The target was a rhodanese domain-containing protein from Campylobacterota.

Target sequence: MKKIIFIMMIGVSLMAQFKTISTSDVEQIVKDGKIAIIDIRRADEFKQYGTIKGSHKLTFFDSKGAYDIQKWMAKFTKIVKTKDTPFVLVCAHANRTKAVGRFLNENGYTNVQELDGGINYGWIDKGKKTVK

Starting nanobody, numbered sequentially along the chain: QVQLQESGGGLVQAGGSLRLSCAASGRTSFIISRGWFRQAPGKEREFVAAVDLLLGSTYNADSVKGRFTISRDNAKNTVSLQMNSLKPEDTAVYYCAAGHSFGGWNGGWEYWGQGTQVTVSS

Predicted structure:
Amino acid sequence: MKKIIFIMMIGVSLMAQFKTISTSDVEQIVKDGKIAIIDIRRADEFKQYGTIKGSHKLTFFDSKGAYDIQKWMAKFTKIVKTKDTPFVLVCAHANRTKAVGRFLNENGYTNVQELDGGINYGWIDKGKKTVK
Amino acid sequence: QVQLQESGGGLVQAGGSLRLSCAASGRTSFIISRGWFRQAPGKEREFVAAVDLLLGSTYNADSVKGRFTISRDNAKNTVSLQMNSLKPEDTAVYYCAAGHSFGGWNGGWEYWGQGTQVTVSS
């Protein structure tokens, strides 16, 4: 009996991934210094709470919740050079990063990650240090 | 270049339903606004409905609220307008539109379809 097996490897091996990663994963990323961490909070949040060491500060939403995707992408692509380059998005509670991360993933970015719980729940509340 | 193609227009009796579809092709990466406008004879083109593809929020003009529903199918790059409880005043050419920014009803609409006629008989 001959089976015709259509290998759907493209669907599995080329599936874009958007991952929520742990505090300990981000600690390792900070230690290694090889993967960009992009903090999308507002400037007042950076001043008040600080950032994870080594983060790029790249505000996505203003105080009224507005954004400009073309201006943001122009800065983002100077940090994340290819659509396959891994990076980690951070916001306060992982709500903003879910929206932005899913959008980037839908538009060809294959290695999108965010910090579980954002910097407030997933870093500061767990006693991890920030820099100002 | 983005190309938009409407389908699903036609003639329907008052109280009936139609579903319009808008397929996008070409350079569709980073389009964030998709929407529908309409123009009745002798009237200005008016906003009907929109979706913000980044946030997932939808918006309807007051005149169609509760009757029309915009939805998307990102796998097919298609946006649809379900039109229920149609009235003769809904008669118009319906245009789909898209853009790389979202300004709601007053901005961000860079690409336009050629339009599809919807006629609601009394």
């Amino acid at each position: 009996m001959k089976k015709i097996i259509f290998i759907m490897m493209i669907g599995v091996s080329l599936m874009a991934q958007f991952k929520t990663i742990s505090t300990s994963d981000v600690e390792q990323i900070v230690k290694d210094g090889k993967i960009a961490i992009i903090d999308i909070r507002r400037a007042d949040e950076f001043k008040q709470y600080g950032t994870i060491k080594g983060s790029h500060k790249l505000t996505f939403f203003d105080s009224k919740g507005a954004y400009d995707i073309q201006k943001w992408m122009a800065k983002f692509t100077k940090i994340v050079k290819t659509k396959d380059t891994p990076f980690v998005l951070v916001c306060a509670h992982a709500n903003r990063t879910k929206a932005v991360g899913r959008f980037l993933n839908e538009n060809g970015y294959t290695n999108v990650q965010e910090l579980d719980g954002g910097i407030n729940y997933g870093w500061i509340d767990k006693g991890k240090k920030t820099v100002k | 270049q983005v190309q938009l193609q409407e389908s699903g227009g036609g003639l329907v009796q008052a109280g009936g339903s139609l579903r319009l579809s808008c397929a996008a092709s070409g350079r569709t990466s980073f389009i964030i606004s998709r929407g529908w406008f309409r123009q009745a004879p002798g009237k200005e083109r008016e906003f009907v409905a929109a979706v913000d593809l980044l946030l997932g929020s939808t918006y309807n003009a007051d005149s169609v609220k509760g009757r029309f529903t915009i939805s998307r199918d990102n796998a097919k790059n298609t946006v649809s307008l379900q039109m229920n409880s149609l009235k003769p005043e809904d008669t118009a050419v319906y245009y789909c539109a898209a853009g790389h920014s979202f300004g709601g009803w007053n901005g961000g609409w860079e690409y336009w379809g050629q339009g599809t006629q919807v006629t609601v008989s009394s």

All structures and binding effects described here were computed, not measured.

The first mutant combined the binder mutations L54R and F102W. Predicted affinity fell sharply against the starting design, the initial reference. L54 in CDR2 had lain against target F60, Y67, A99 and F103, whereas F102 in CDR3 only grazed target Y67. The mutant could not be placed reliably, plausibly because arginine brought a charge into a hydrophobic patch.

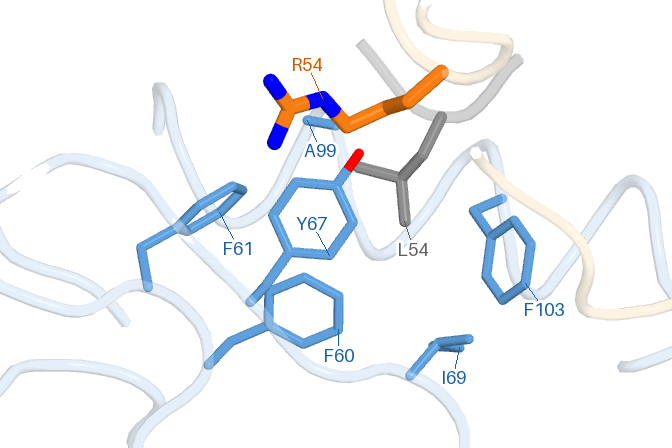
L54R near target F60, Y67, A99 and F103, with the old side chain gray, the new one orange and target residues blue. Each close-up shows one of several predicted models, with close polar atoms joined by dashes; the description keeps to bonds found in a majority of the models.

For L53P with L55I in CDR2, the prediction was much worse binding. L53 had scarcely reached the target, but L55 had rested on target F61 and Y67. No dependable complex emerged; proline and a β-branched isoleucine may each have distorted the loop.

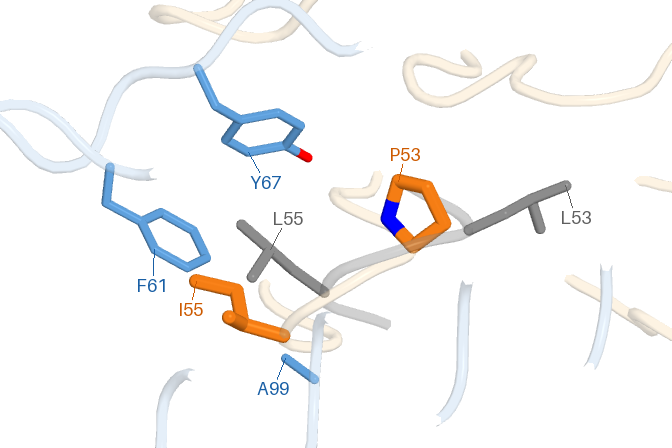
L55I and L53P with target F61, Y67 and A99.

In the F30G mutant, modelled binding was far weaker than in the reference. F30 in CDR1 had contacted target M73, F103, N107 and Y109, with a backbone hydrogen bond to N107. The binding mode became uncertain, probably because glycine removed nonpolar surface and loosened the loop.

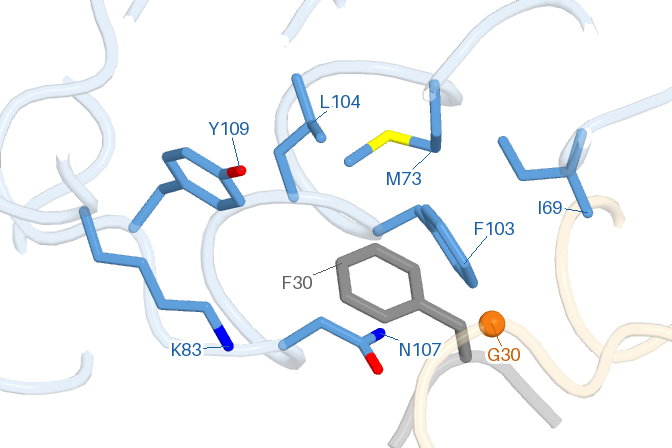
F30G with target M73, F103, N107 and Y109.

Following I32L, D52V and L54M, predicted affinity dropped steeply, and no reliable structure was obtained. I32 in CDR1 had sat against target Y67, I69 and F103, and D52 in CDR2 had hydrogen-bonded to Y67. A valine side chain cannot form that bond, although either of the other mutations could also have contributed.

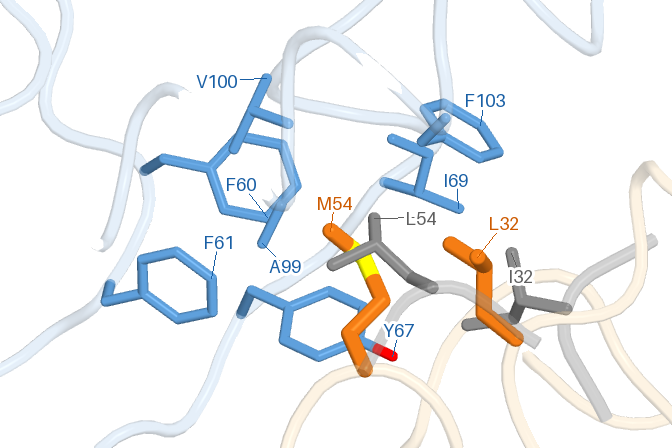
L54M and I32L among target F60, Y67, I69 and F103.

I32V alone was predicted to bind better and became the reference. The shorter valine still met target Y67, I69 and F103. Binder H100 gained a backbone-to-backbone hydrogen bond with target I69, binder F30 and S101 reached target I69 and D68, respectively, and binder L55 left target Y67. Trimming a methyl group may have let the loops settle closer.

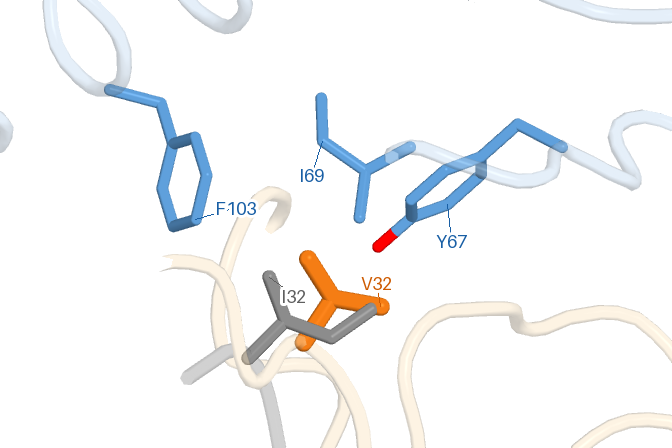
I32V with target Y67, I69 and F103.

In the mutant carrying I31V, L54Q and S101Y, computed binding was far weaker than in the reference. I31 had been peripheral, S101 had touched target D68, and L54 had occupied the hydrophobic patch. With no trustworthy complex to inspect, a polar glutamine in that patch was only one possible cause.

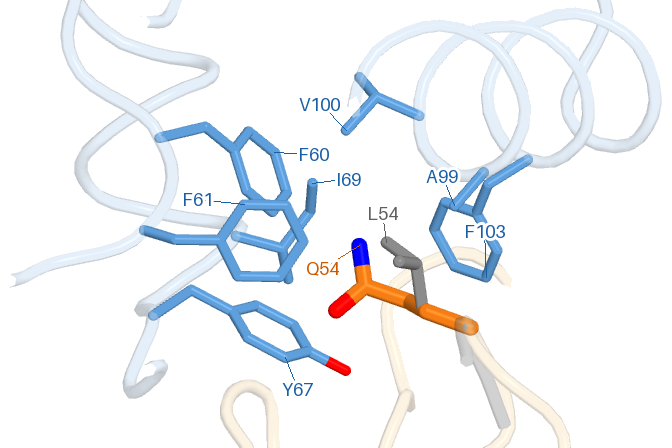
L54Q, overlaid on the reference pose, with target F60, Y67, A99 and F103.

Following L54V, S101T and F102G, predicted affinity increased, and all three were carried forward. V54 exchanged target F61 for V100 within the patch and formed a backbone hydrogen bond to target R102. T101 stayed on target D68, while G102 kept the backbone hydrogen bond that F102 had made with target Y67 in the reference. The gain came although binder F30 lost target F103 and N107, and binder R72 approached the like-charged target R102. No single mutation could be credited.

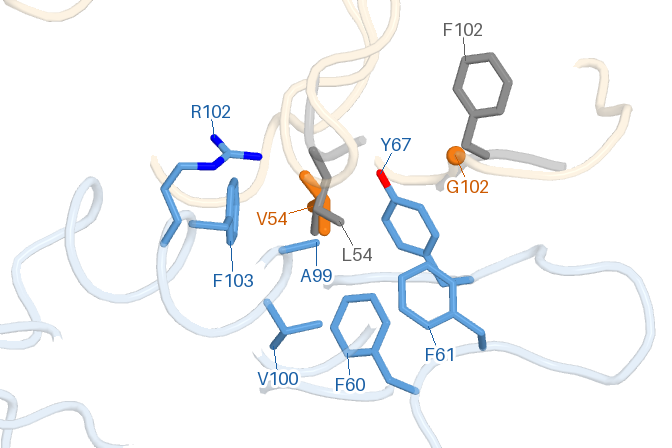
L54V and F102G with target F60, Y67, V100, R102 and F103.

For G102D, the prediction was much worse binding, with no well-defined complex. The backbone of G102 had paired with that of target Y67. Since phenylalanine had also supported this pairing, size alone seemed a poor explanation; repulsion from target D68 was more plausible.

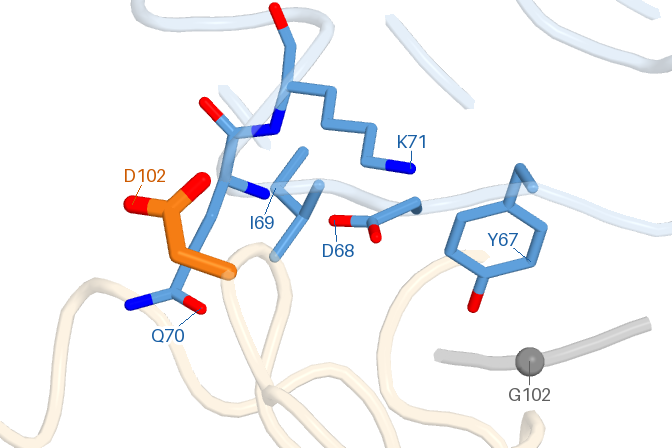
G102D, overlaid on the reference pose, with target Y67, D68 and I69.

In the D52Y mutant, the modelled association was far weaker than in the reference. Aspartate had both packed against and hydrogen-bonded to target Y67, which the tyrosine merely brushed. Binder F30 regained target F103 and N107 without compensating, suggesting that the short hydrogen-bond acceptor mattered.

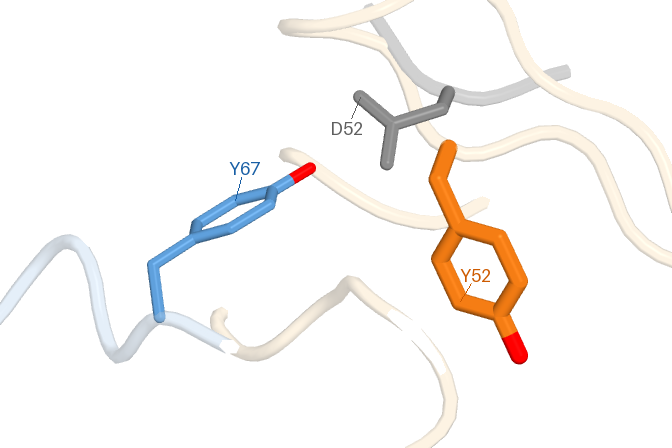
D52Y beside target Y67.

Following V32R, predicted affinity decreased greatly. Valine had nestled among target Y67, I69 and F103, and the mutant found no convincing placement. A long, charged side chain probably could be neither accommodated nor solvated there.

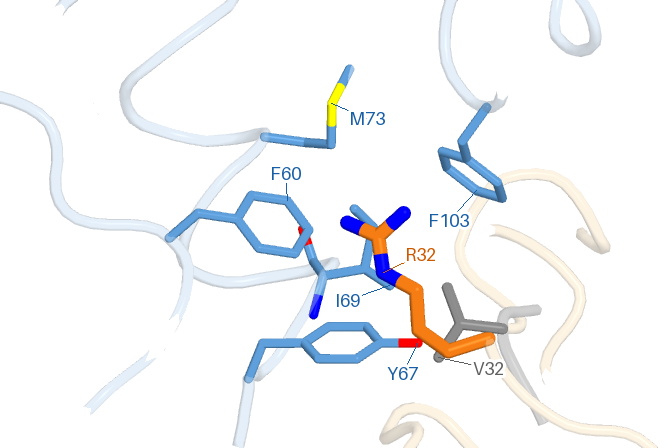
V32R, overlaid on the reference pose, with target Y67, I69 and F103.

For I31V, V54I and G103S together, the expected result was worse binding. V31 remained marginal, and S103 in CDR3 settled against target A66. I54 retained most of the hydrophobic patch but lost target V100 and the hydrogen bond to target R102, perhaps because its extra methyl group prevented close seating.

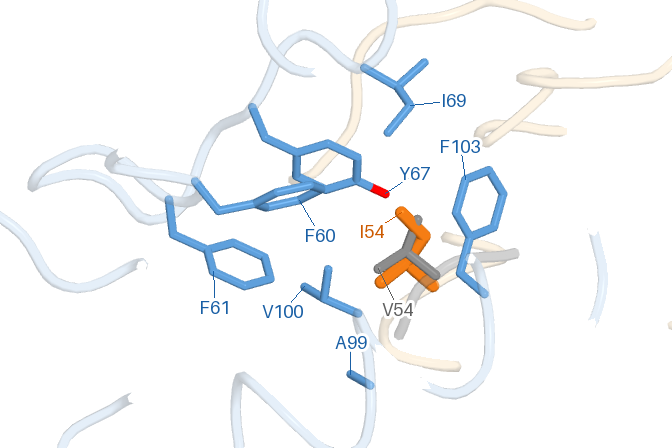
V54I with target F60, Y67, A99, V100 and F103.

With V32I, L53W and V54W, computed binding was much weaker than in the reference. I32 lacked valine's contact with target F103, W53 made no persistent contact, and W54 reached target F61 but lost V100 and R102. Binder L55 also left target F61. Crowding seemed likely to have outweighed a new hydrogen bond from binder H100 to target Q70.

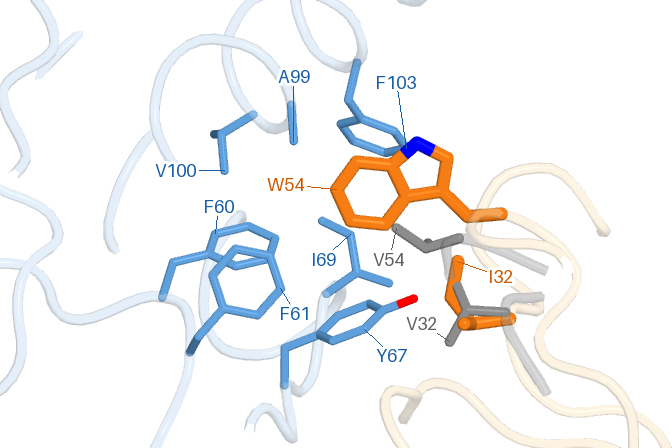
V54W and V32I with target F60, F61, Y67 and F103, the reference binder overlaid on the mutant pose.

Following V54I and G104E, predicted affinity decreased. Position 104 in CDR3 only skimmed target K64 and A66 before and after, while I54 again gave up target V100 and the hydrogen bond to R102. The recurrence implicated isoleucine, although it was not tested alone.

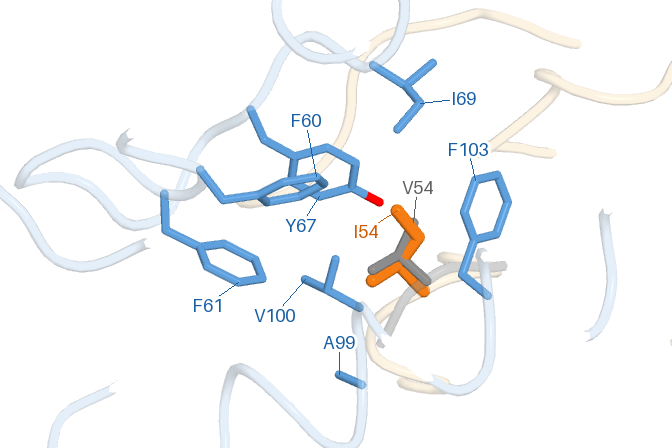
V54I among target F60, Y67, V100 and F103.

The prediction for S29G, L55S and G102A was far worse binding. S29 had lain at the rim, L55 had covered target F61, and G102 had paired with the backbone of target Y67. No reliable arrangement was found, so lost hydrophobic contact at position 55 could not be distinguished from altered loop geometry.

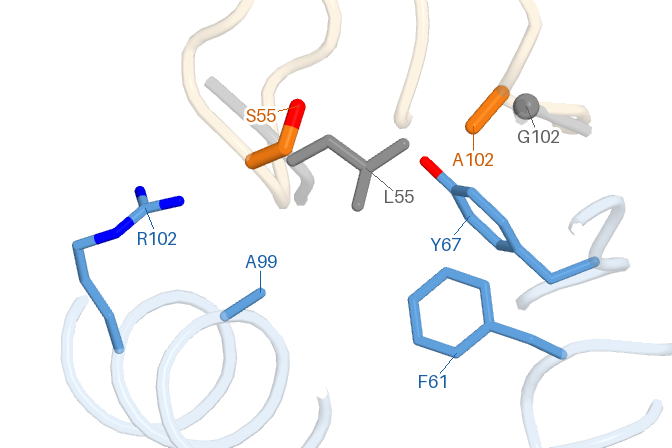
G102A and L55S, overlaid on the reference pose, with target F61 and Y67.

In the S29T mutant, modelled binding was about as strong as in the reference, which was retained. Threonine in CDR1 leaned on target N107, which serine had only grazed. This edge contact apparently added little.

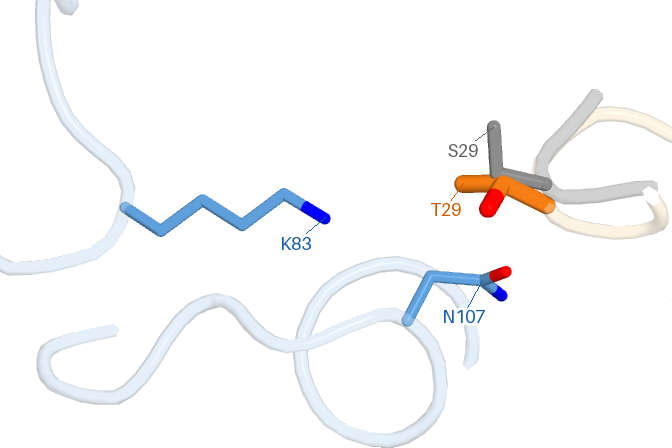
S29T with target K83 and N107.

Following F30N, predicted affinity declined. Phenylalanine had contacted target I69 and M73, whereas asparagine kept only M73. The smaller, polar amide was presumably a poorer match for these nonpolar side chains.

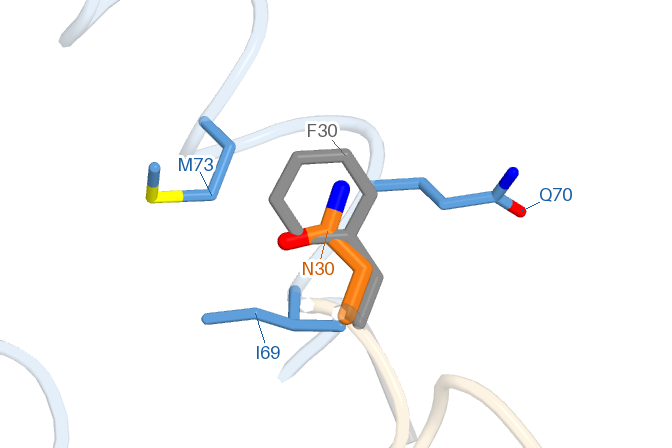
F30N with target I69, Q70 and M73.

For V54Y with G102V, the prediction was much worse binding. V54 had fitted among target F60, Y67, A99, V100 and F103, and G102 had hydrogen-bonded to the backbone of target Y67. The mutant yielded no credible complex. Tyrosine may have been too bulky for the patch, or β-branched valine may have disturbed the backbone pairing.

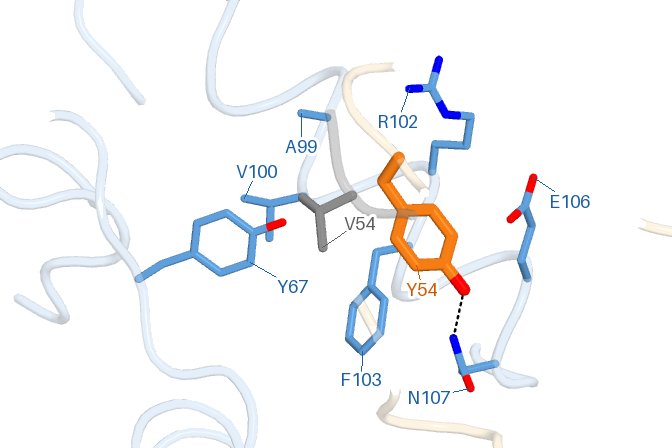
V54Y with target Y67, A99, V100, R102 and F103.

In the mutant combining F30L and L53F, modelled binding was stronger than in the reference, and both mutations were kept. L30 held target I69 and exchanged M73 for Q70, while F53 only brushed target Y67 and F103. Binder R72 no longer lay near target R102, but that like-charge pairing had also disappeared in mutants that did not improve. The contacts therefore did not clearly explain the gain.

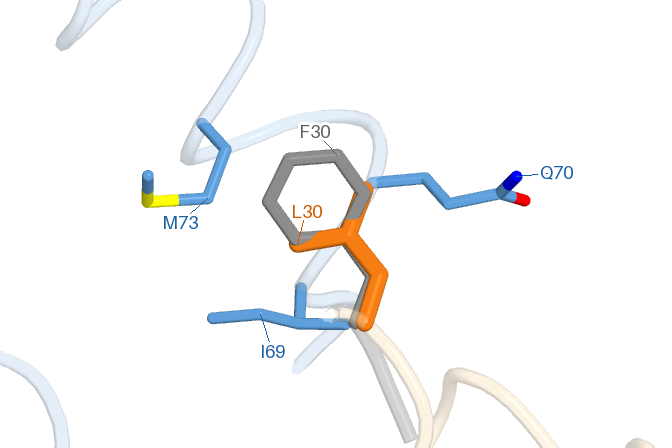
F30L with target I69, Q70 and M73.

This last mutant was the best design overall. It carried F30L, I32V, L53F, L54V, S101T and F102G, and was predicted to bind far better than the starting nanobody, with a confidently modelled interface.

Final sequence: QVQLQESGGGLVQAGGSLRLSCAASGRTSLIVSRGWFRQAPGKEREFVAAVDFVLGSTYNADSVKGRFTISRDNAKNTVSLQMNSLKPEDTAVYYCAAGHTGGGWNGGWEYWGQGTQVTVSS

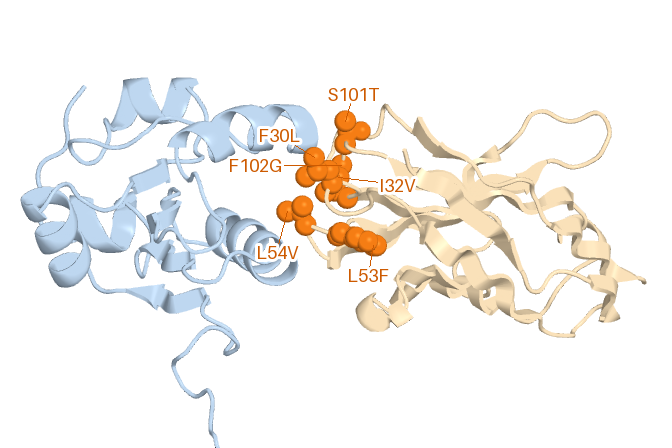
The final complex, with the target pale blue, the binder pale orange and the side chains that differ from the start as orange spheres.

The predictions favored compact hydrophobic side chains against the target surface formed by F60, Y67, I69, A99, V100 and F103. Valine served best at binder positions 32 and 54, although only its benefit at 32 was isolated. Binder L30 and L55 flanked this core, resting on target I69 and F61, respectively. The favored polar contacts were a hydrogen bond from binder D52 to target Y67 and backbone pairing of binder H100 and G102 with target I69 and Y67, with binder T101 lying against target D68 between them.

The predictions disfavored arginine at binder position 32, glycine or asparagine at 30, replacement of D52, and aspartate at 102. Mutants with charged, polar or aromatic residues at 54, or without leucine at 55, also fared poorly, although each carried other mutations.